Biochemist: The target is Immunity protein 70 from Lachnospiraceae.

Its sequence: MELYLAKTLDGMKKYGPIYDLSMEPAERVESYQFGFEENEWLLDNVIDGINAECDTLLDDGDYDFISADKCKALKDYLKKMDKSMIPSEYHEVIQKLIEFSDKAIEYGTGMAIDL

The starting minibinder: QPDIEARRAKVDGVTAEVIADRDIGILKVKVRTPDGVRVALAINVGPDADLSDADIAELLDAALAIGRRSNRSRSRRSLIEAIAAAVRELRRRR

Structure prediction before any mutation:
Amino acid sequence: MELYLAKTLDGMKKYGPIYDLSMEPAERVESYQFGFEENEWLLDNVIDGINAECDTLLDDGDYDFISADKCKALKDYLKKMDKSMIPSEYHEVIQKLIEFSDKAIEYGTGMAIDL
Amino acid sequence: QPDIEARRAKVDGVTAEVIADRDIGILKVKVRTPDGVRVALAINVGPDADLSDADIAELLDAALAIGRRSNRSRSRRSLIEAIAAAVRELRRRR
């Protein structure tokens, strides 16, 4: 279960709205691995909101790409979450989602979530 | 030609996507309903399935229709079953 951040999309194949970042080297794609408990918590508490705000199709056991033009909406959604309602063990994955959305905007690329 | 094709659409609050990987013969269908129920199915149709662009467009339309017909009490399982039936019907016609 991973987050991916594209440092560049140059030379990558696009399939509809999707770039597959999972097989790219570290100089092109930054990744962050998270565990099963974090994955379950995201699915129960966060993913429906991301899908609604970004018109994405994130789901358990699946992958979607979030282009830079959607990453502001993603970041705004995540920052509006009530941090007192987020158990401390999930703070890191939320901060990584925010960091990657911010960097995707900066790079003009995108990010992906593999659940 | 790319051996992978993906089509995505949103209609009446339903988002759907069909992904065909013709090289390995995998067909993936994803649906999110207006109420936020979401499914994804990956179906091995085989590399010789010879699905046309029209077949993929037809399946996307079917997935959108299935998502629109779902109500708030319908389970994720019933949505999966309806999509699987649509794929079987498409394959039977070939």

Every structure and every effect on binding discussed here is predicted by computation, not measured.

What happens with the binder swap R38V, on strand 4?

Structural biologist: Predicted affinity is higher, so this variant becomes the incumbent, the design that further swaps build on. R38 forms salt bridges with the target's D48 and D59, whereas valine rests against its N51 and L57. A compact nonpolar group may suit that leucine, though the binder also adjusts elsewhere: R8 moves from target D64 to D55, and K30 picks up D64.

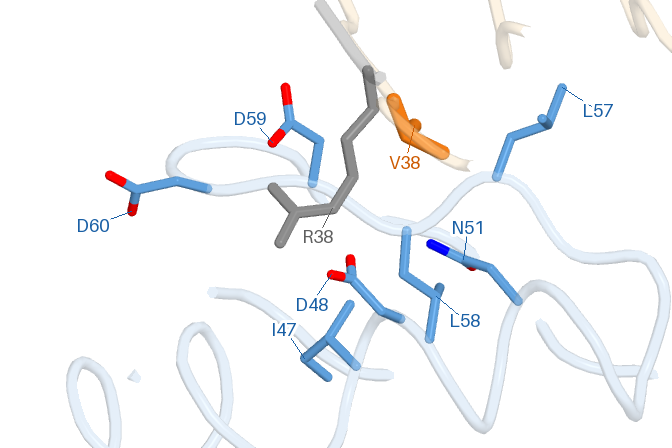
R38V near target D48, N51, L57 and D59, with the old side chain in gray, the new one in orange and target residues in blue. Throughout, dashed lines are the polar contacts of just the one model drawn; some don't hold up in repeat predictions, and the text doesn't count them.

Biochemist: With V38 in place, what does R32S do on strand 3?

Structural biologist: The modelled interface deteriorates sharply. In the incumbent, R32 lies against the target's L57; with serine, the binder has no reliable placement. Serine is probably too short to cover the surface that arginine's long stem reaches.

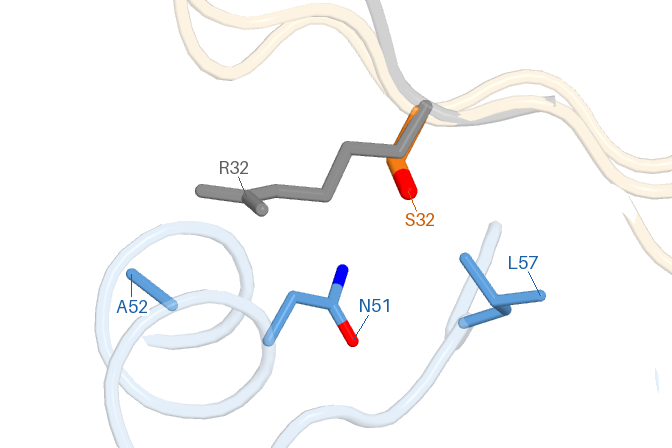
R32S laid onto the earlier design's pose, beside target N51, A52 and L57.

Biochemist: How about R8Y, on strand 1?

Structural biologist: Predicted affinity is essentially unchanged, and R8 stays. Arginine makes a salt bridge with target D55 and hydrogen-bonds to its backbone, but sits close to the target's positive K70. Tyrosine hydrogen-bonds to D55 without carrying a charge, so the lost attraction and the relieved repulsion may cancel.

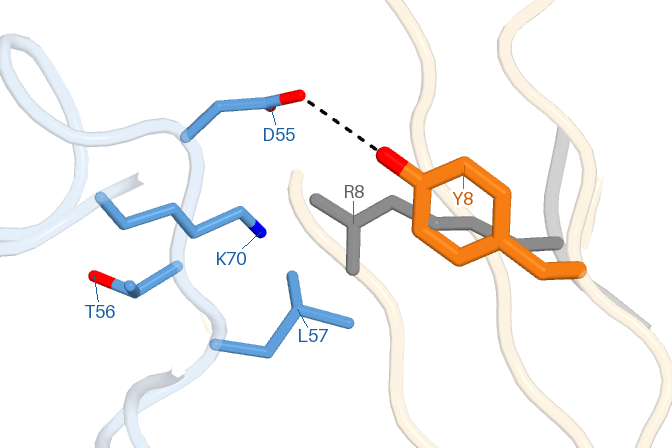
R8Y with target D55, T56, L57 and K70.

Biochemist: And K30R, on strand 3?

Structural biologist: That swap is predicted to boost binding, and it joins the incumbent. Lysine already touches the target's L57 and pairs with its D62 and D64. Arginine keeps all of that, lies against D62, and adds hydrogen bonds to the target backbone at L57 and Y63. Its broad guanidinium group can donate hydrogen bonds over a wider span, which likely explains the gain. On the binder's strand 1, A6 now meets target Y15, and R8 returns from D55 to P17 and D64.

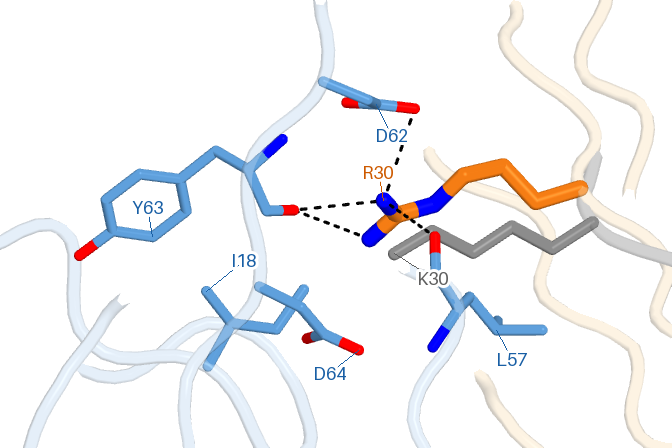
K30R among target L57, D62, Y63 and D64.

Biochemist: What comes of V38N?

Structural biologist: The modelled interaction gets weaker. Valine, which in this incumbent leans on target D59, gives way to an asparagine that hydrogen-bonds to the backbone of target L58. Binder R32 also gains a bond to the backbone of target D48. Polar groups must shed water to make such bonds, and these may not repay that cost.

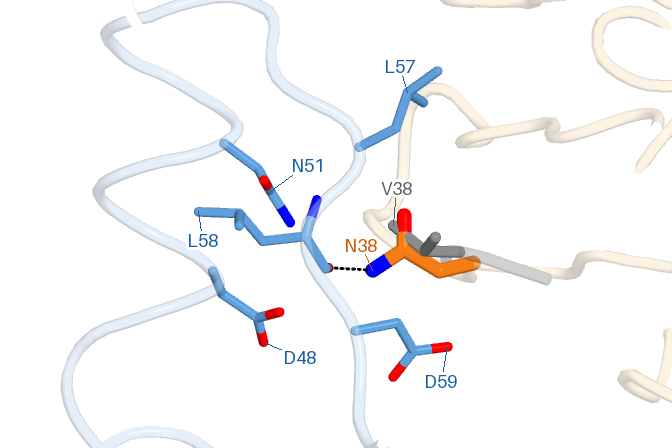
V38N beside target D48, L58 and D59.

Biochemist: How does R32L fare?

Structural biologist: Predicted affinity is lower. Here R32 lies along the target's helical residues N51 and A52. Leucine holds on to N51 but trades A52 for D55, and a purely nonpolar side chain is plausibly a poorer neighbor for that acid.

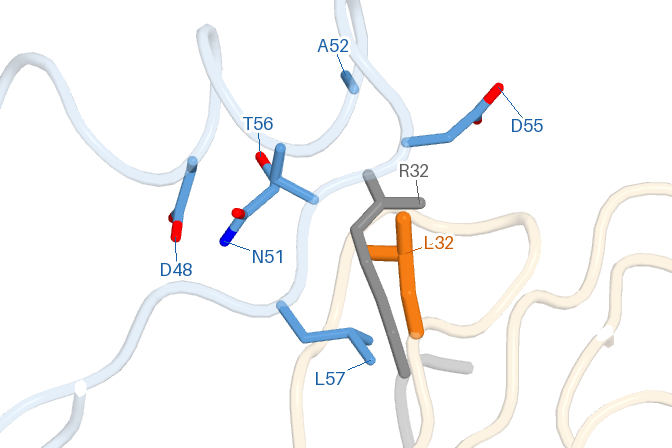
R32L with target N51, A52 and D55.

Biochemist: Back on strand 1, what about R8F?

Structural biologist: It is predicted to diminish binding greatly. R8 now touches target P17 and L57 and forms a salt bridge with D64, while the phenylalanine variant finds no convincing way to dock. Tyrosine is tolerated in the earlier variant, so the missing polar group may matter more than the ring. That comparison is loose, though, because the tyrosine variant has K30 and replaces an arginine with different partners.

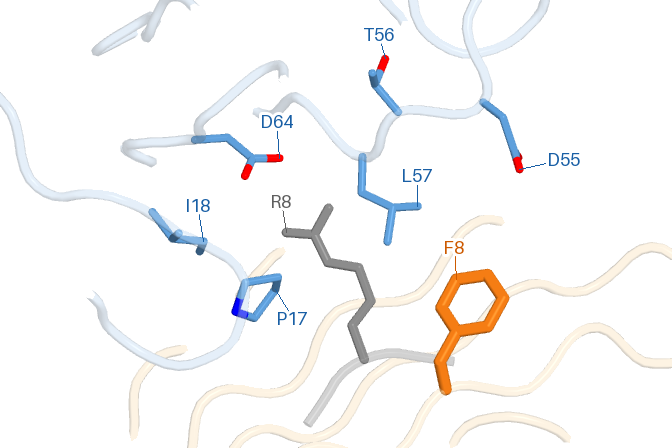
R8F near target P17, L57 and D64.

Biochemist: What does the pair I4L/E17A do, on strands 1 and 2?

Structural biologist: The modelled interaction gets much weaker. In the incumbent, I4 contacts target Y15 and E17 contacts target L57; after the swaps, the binder's position is uncertain. Leucine branches differently from isoleucine, and alanine has little reach, so either could loosen the fit. Their effects can't be separated here.

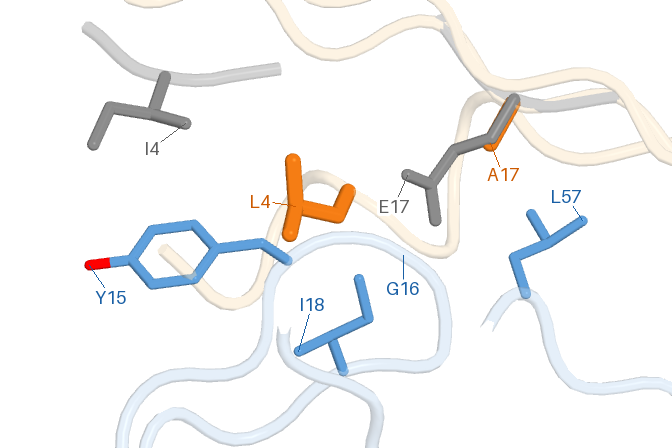
I4L/E17A laid onto the earlier design's pose, with target Y15, I18 and L57.

Biochemist: And R30Q/R76D, which involves helix 2 as well as strand 3?

Structural biologist: Predicted affinity is far lower, and no dependable complex emerges. Glutamine lacks the charge that R30 offers to target D62 and D64. R76 pairs with target D59, so aspartate there would set acid against acid. Both swaps look ill suited to this negative surface, and neither can take the blame alone.

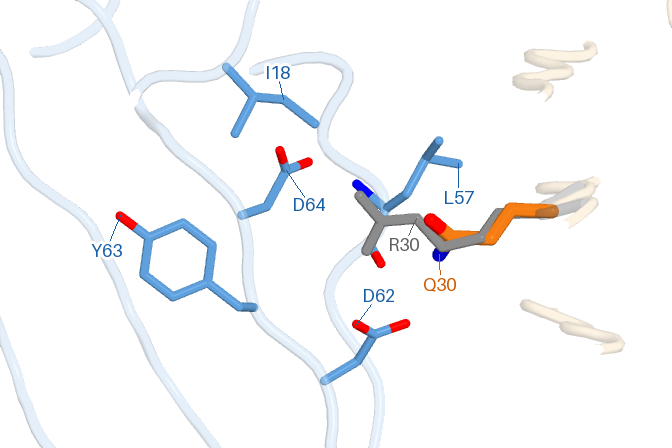
R30Q laid onto the earlier design's pose, near target L57, D62, Y63 and D64.

Biochemist: What about R30I by itself?

Structural biologist: The modelled interface deteriorates severely, leaving the binder without a well-defined position. Isoleucine could in principle sit against target L57, but its side chain cannot reproduce arginine's salt bridges or its hydrogen bonds to the target backbone. This suggests that nonpolar contact alone is insufficient here.

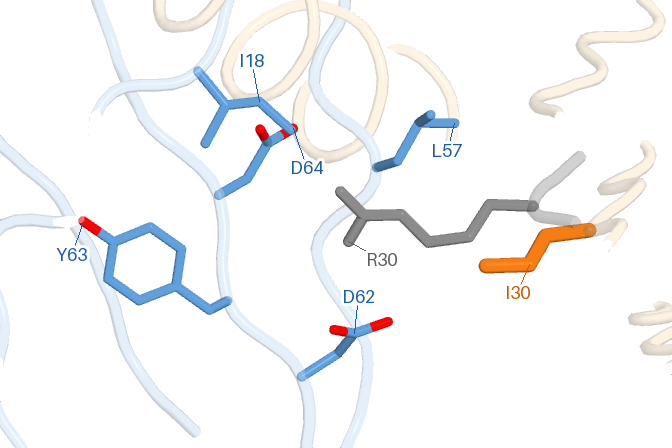
R30I laid onto the earlier design's pose, with target L57, D62, Y63 and D64.

Biochemist: On the same strand, how does K28N turn out?

Structural biologist: It is predicted to diminish binding. K28 forms a salt bridge with target D62, while the shorter, neutral asparagine finds no lasting partner. Binder R30 also stops lying against D62, and a new contact between binder R8 and target I18 apparently doesn't compensate.

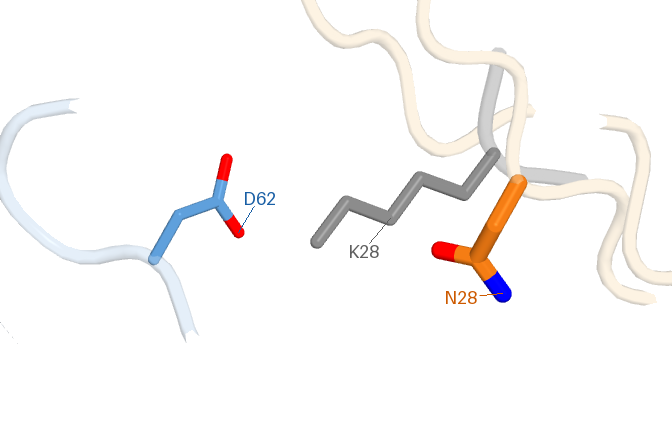
K28N beside target D62.

Biochemist: And K28E?

Structural biologist: Predicted affinity is much lower. The salt bridge to target D62 is replaced by a negative charge close to that acid. Binder R30 also loses its snug fit against D62, and binder R32 leaves target A52. Repulsion would explain why reversing the charge costs more than removing it.

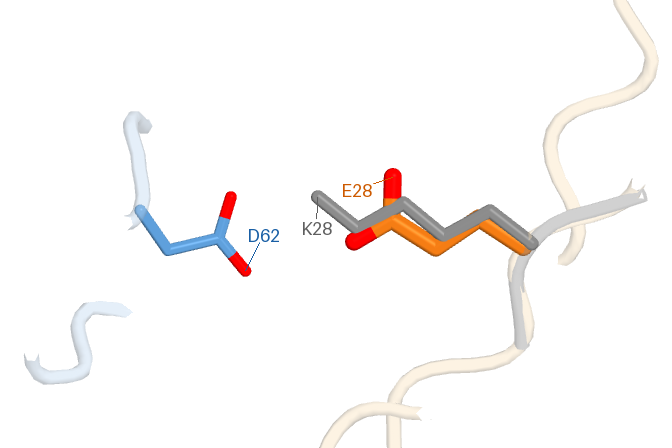
K28E beside target D62.

Biochemist: What is the result of R32W?

Structural biologist: The modelled interaction gets far weaker. R32 rests on target N51 and A52, but the tryptophan variant cannot be placed with any certainty. The rigid ring system may be too bulky beside that helix. Taken with serine and leucine, it suggests a preference for a long, flexible side chain with a polar end.

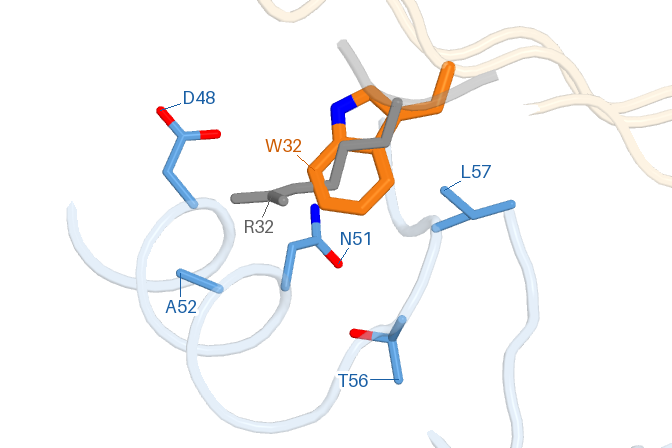
R32W near target D48, N51 and A52.

Biochemist: On strand 2, what does T15V/E17L do?

Structural biologist: The modelled interface improves, and both swaps enter the incumbent. T15 and E17 each touch target L57. Their replacements keep that contact, with V15 also reaching target D55 and L17 reaching target I18. The likely benefit is a better nonpolar cover over I18 and L57, with less negative charge facing an acidic target, but the credit belongs to the pair.

Other binder residues shift too. R8 exchanges its L57 contact for a hydrogen bond to the D55 backbone, R30 loses its salt bridge to D64, and R32 moves off A52.

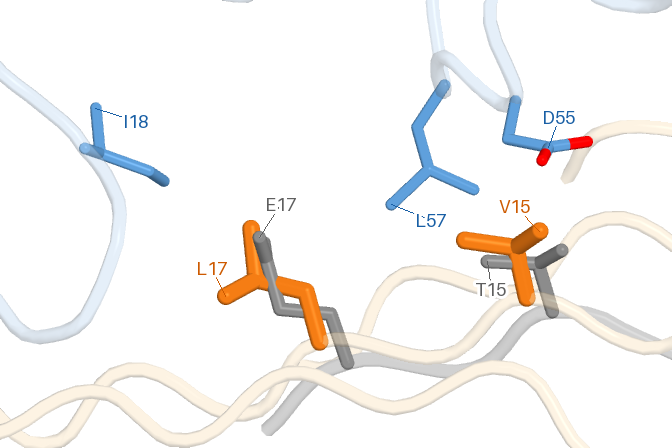
T15V/E17L with target I18, D55 and L57.

Biochemist: In that background, how does K28Y do?

Structural biologist: Predicted affinity is lower. Tyrosine gives up the salt bridge with target D62 and makes no consistent contact in return. As with asparagine, the missing positive charge seems to be the cost.

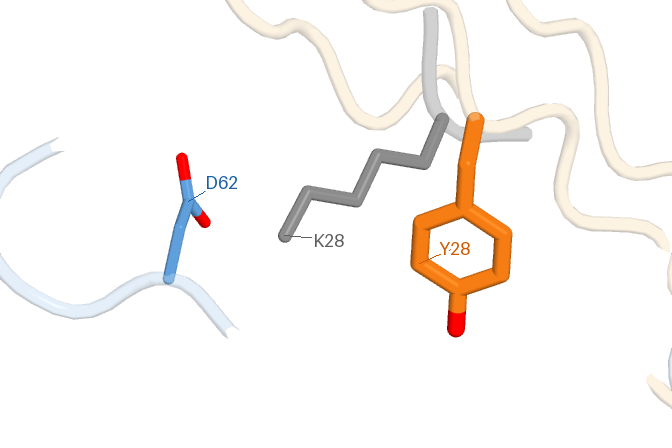
K28Y beside target D62.

Biochemist: What happens with I4Y/R30Y?

Structural biologist: Together they are predicted to diminish binding heavily. Y4 still meets target Y15, as isoleucine does. Y30 retains only contact with target L57, losing the backbone hydrogen bonds and the hold on D62, and binder K28 loses its D62 salt bridge too. That points toward position 30, although this variant doesn't isolate it.

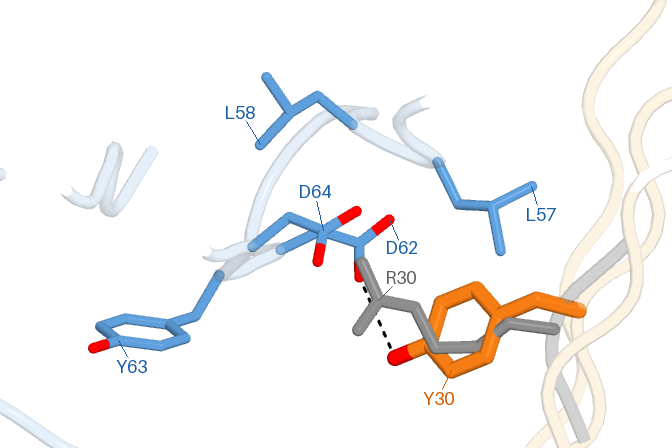
R30Y among target L57, D62, Y63 and D64.

Biochemist: And L17V?

Structural biologist: The modelled interface deteriorates badly, so L17 stays. Leucine spans the target's I18 and L57, whereas the valine variant has no trustworthy docking arrangement. Both side chains are nonpolar, so reach and shape probably matter: valine is shorter and branches closer to the backbone.

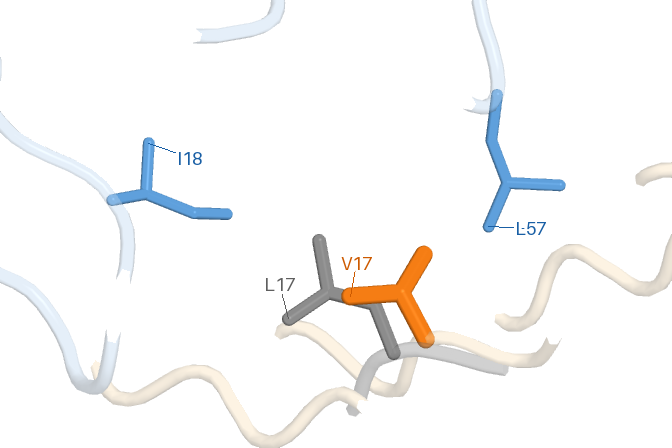
L17V with target I18 and L57.

Biochemist: Which design comes out best overall?

Structural biologist: The one carrying T15V/E17L/K30R/R38V. Its predicted affinity is far higher than the starting design's, and its interface is modelled with confidence.

Its sequence: QPDIEARRAKVDGVVALVIADRDIGILKVRVRTPDGVVVALAINVGPDADLSDADIAELLDAALAIGRRSNRSRSRRSLIEAIAAAVRELRRRR

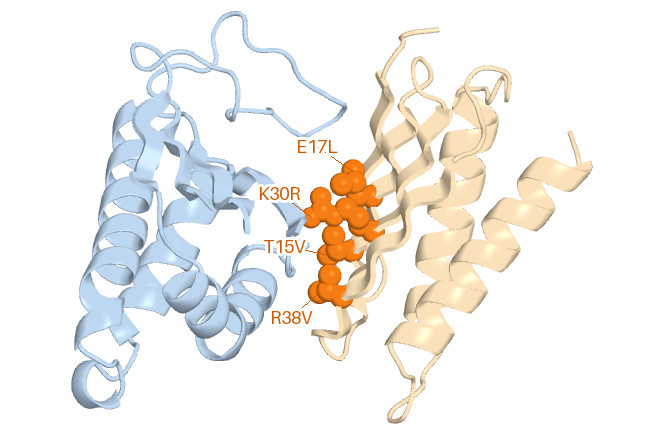
The whole final complex, with the target in pale blue, the binder in pale orange and the side chains that differ from the start as orange spheres.

Biochemist: So what does this target want from a binder?

Structural biologist: The predictions favor nonpolar cover for the target's I18 and L57, surrounded by positive charges that meet its aspartates. On the binder, that cover comes from leucine at 17, accompanied by valine at 15, and from valine at 38, which does better than arginine or asparagine.

They also favor arginine at binder position 30, where it engages both target D62 and the backbone of L57 and Y63, with lysine at 28 sharing D62. Arginine suits position 32, against target N51, and position 8, which reaches target P17, D55 and D64 and seems to need a polar tip. Binder I4 and A6 rest on target Y15, while binder K10 and R76 pair with target D55 and D59 respectively, though no variant isolates their contributions.

The predictions argue against a neutral or, especially, acidic residue at 28, an uncharged one at 30, serine, leucine or tryptophan at 32, phenylalanine at 8, and shortening the leucine at 17.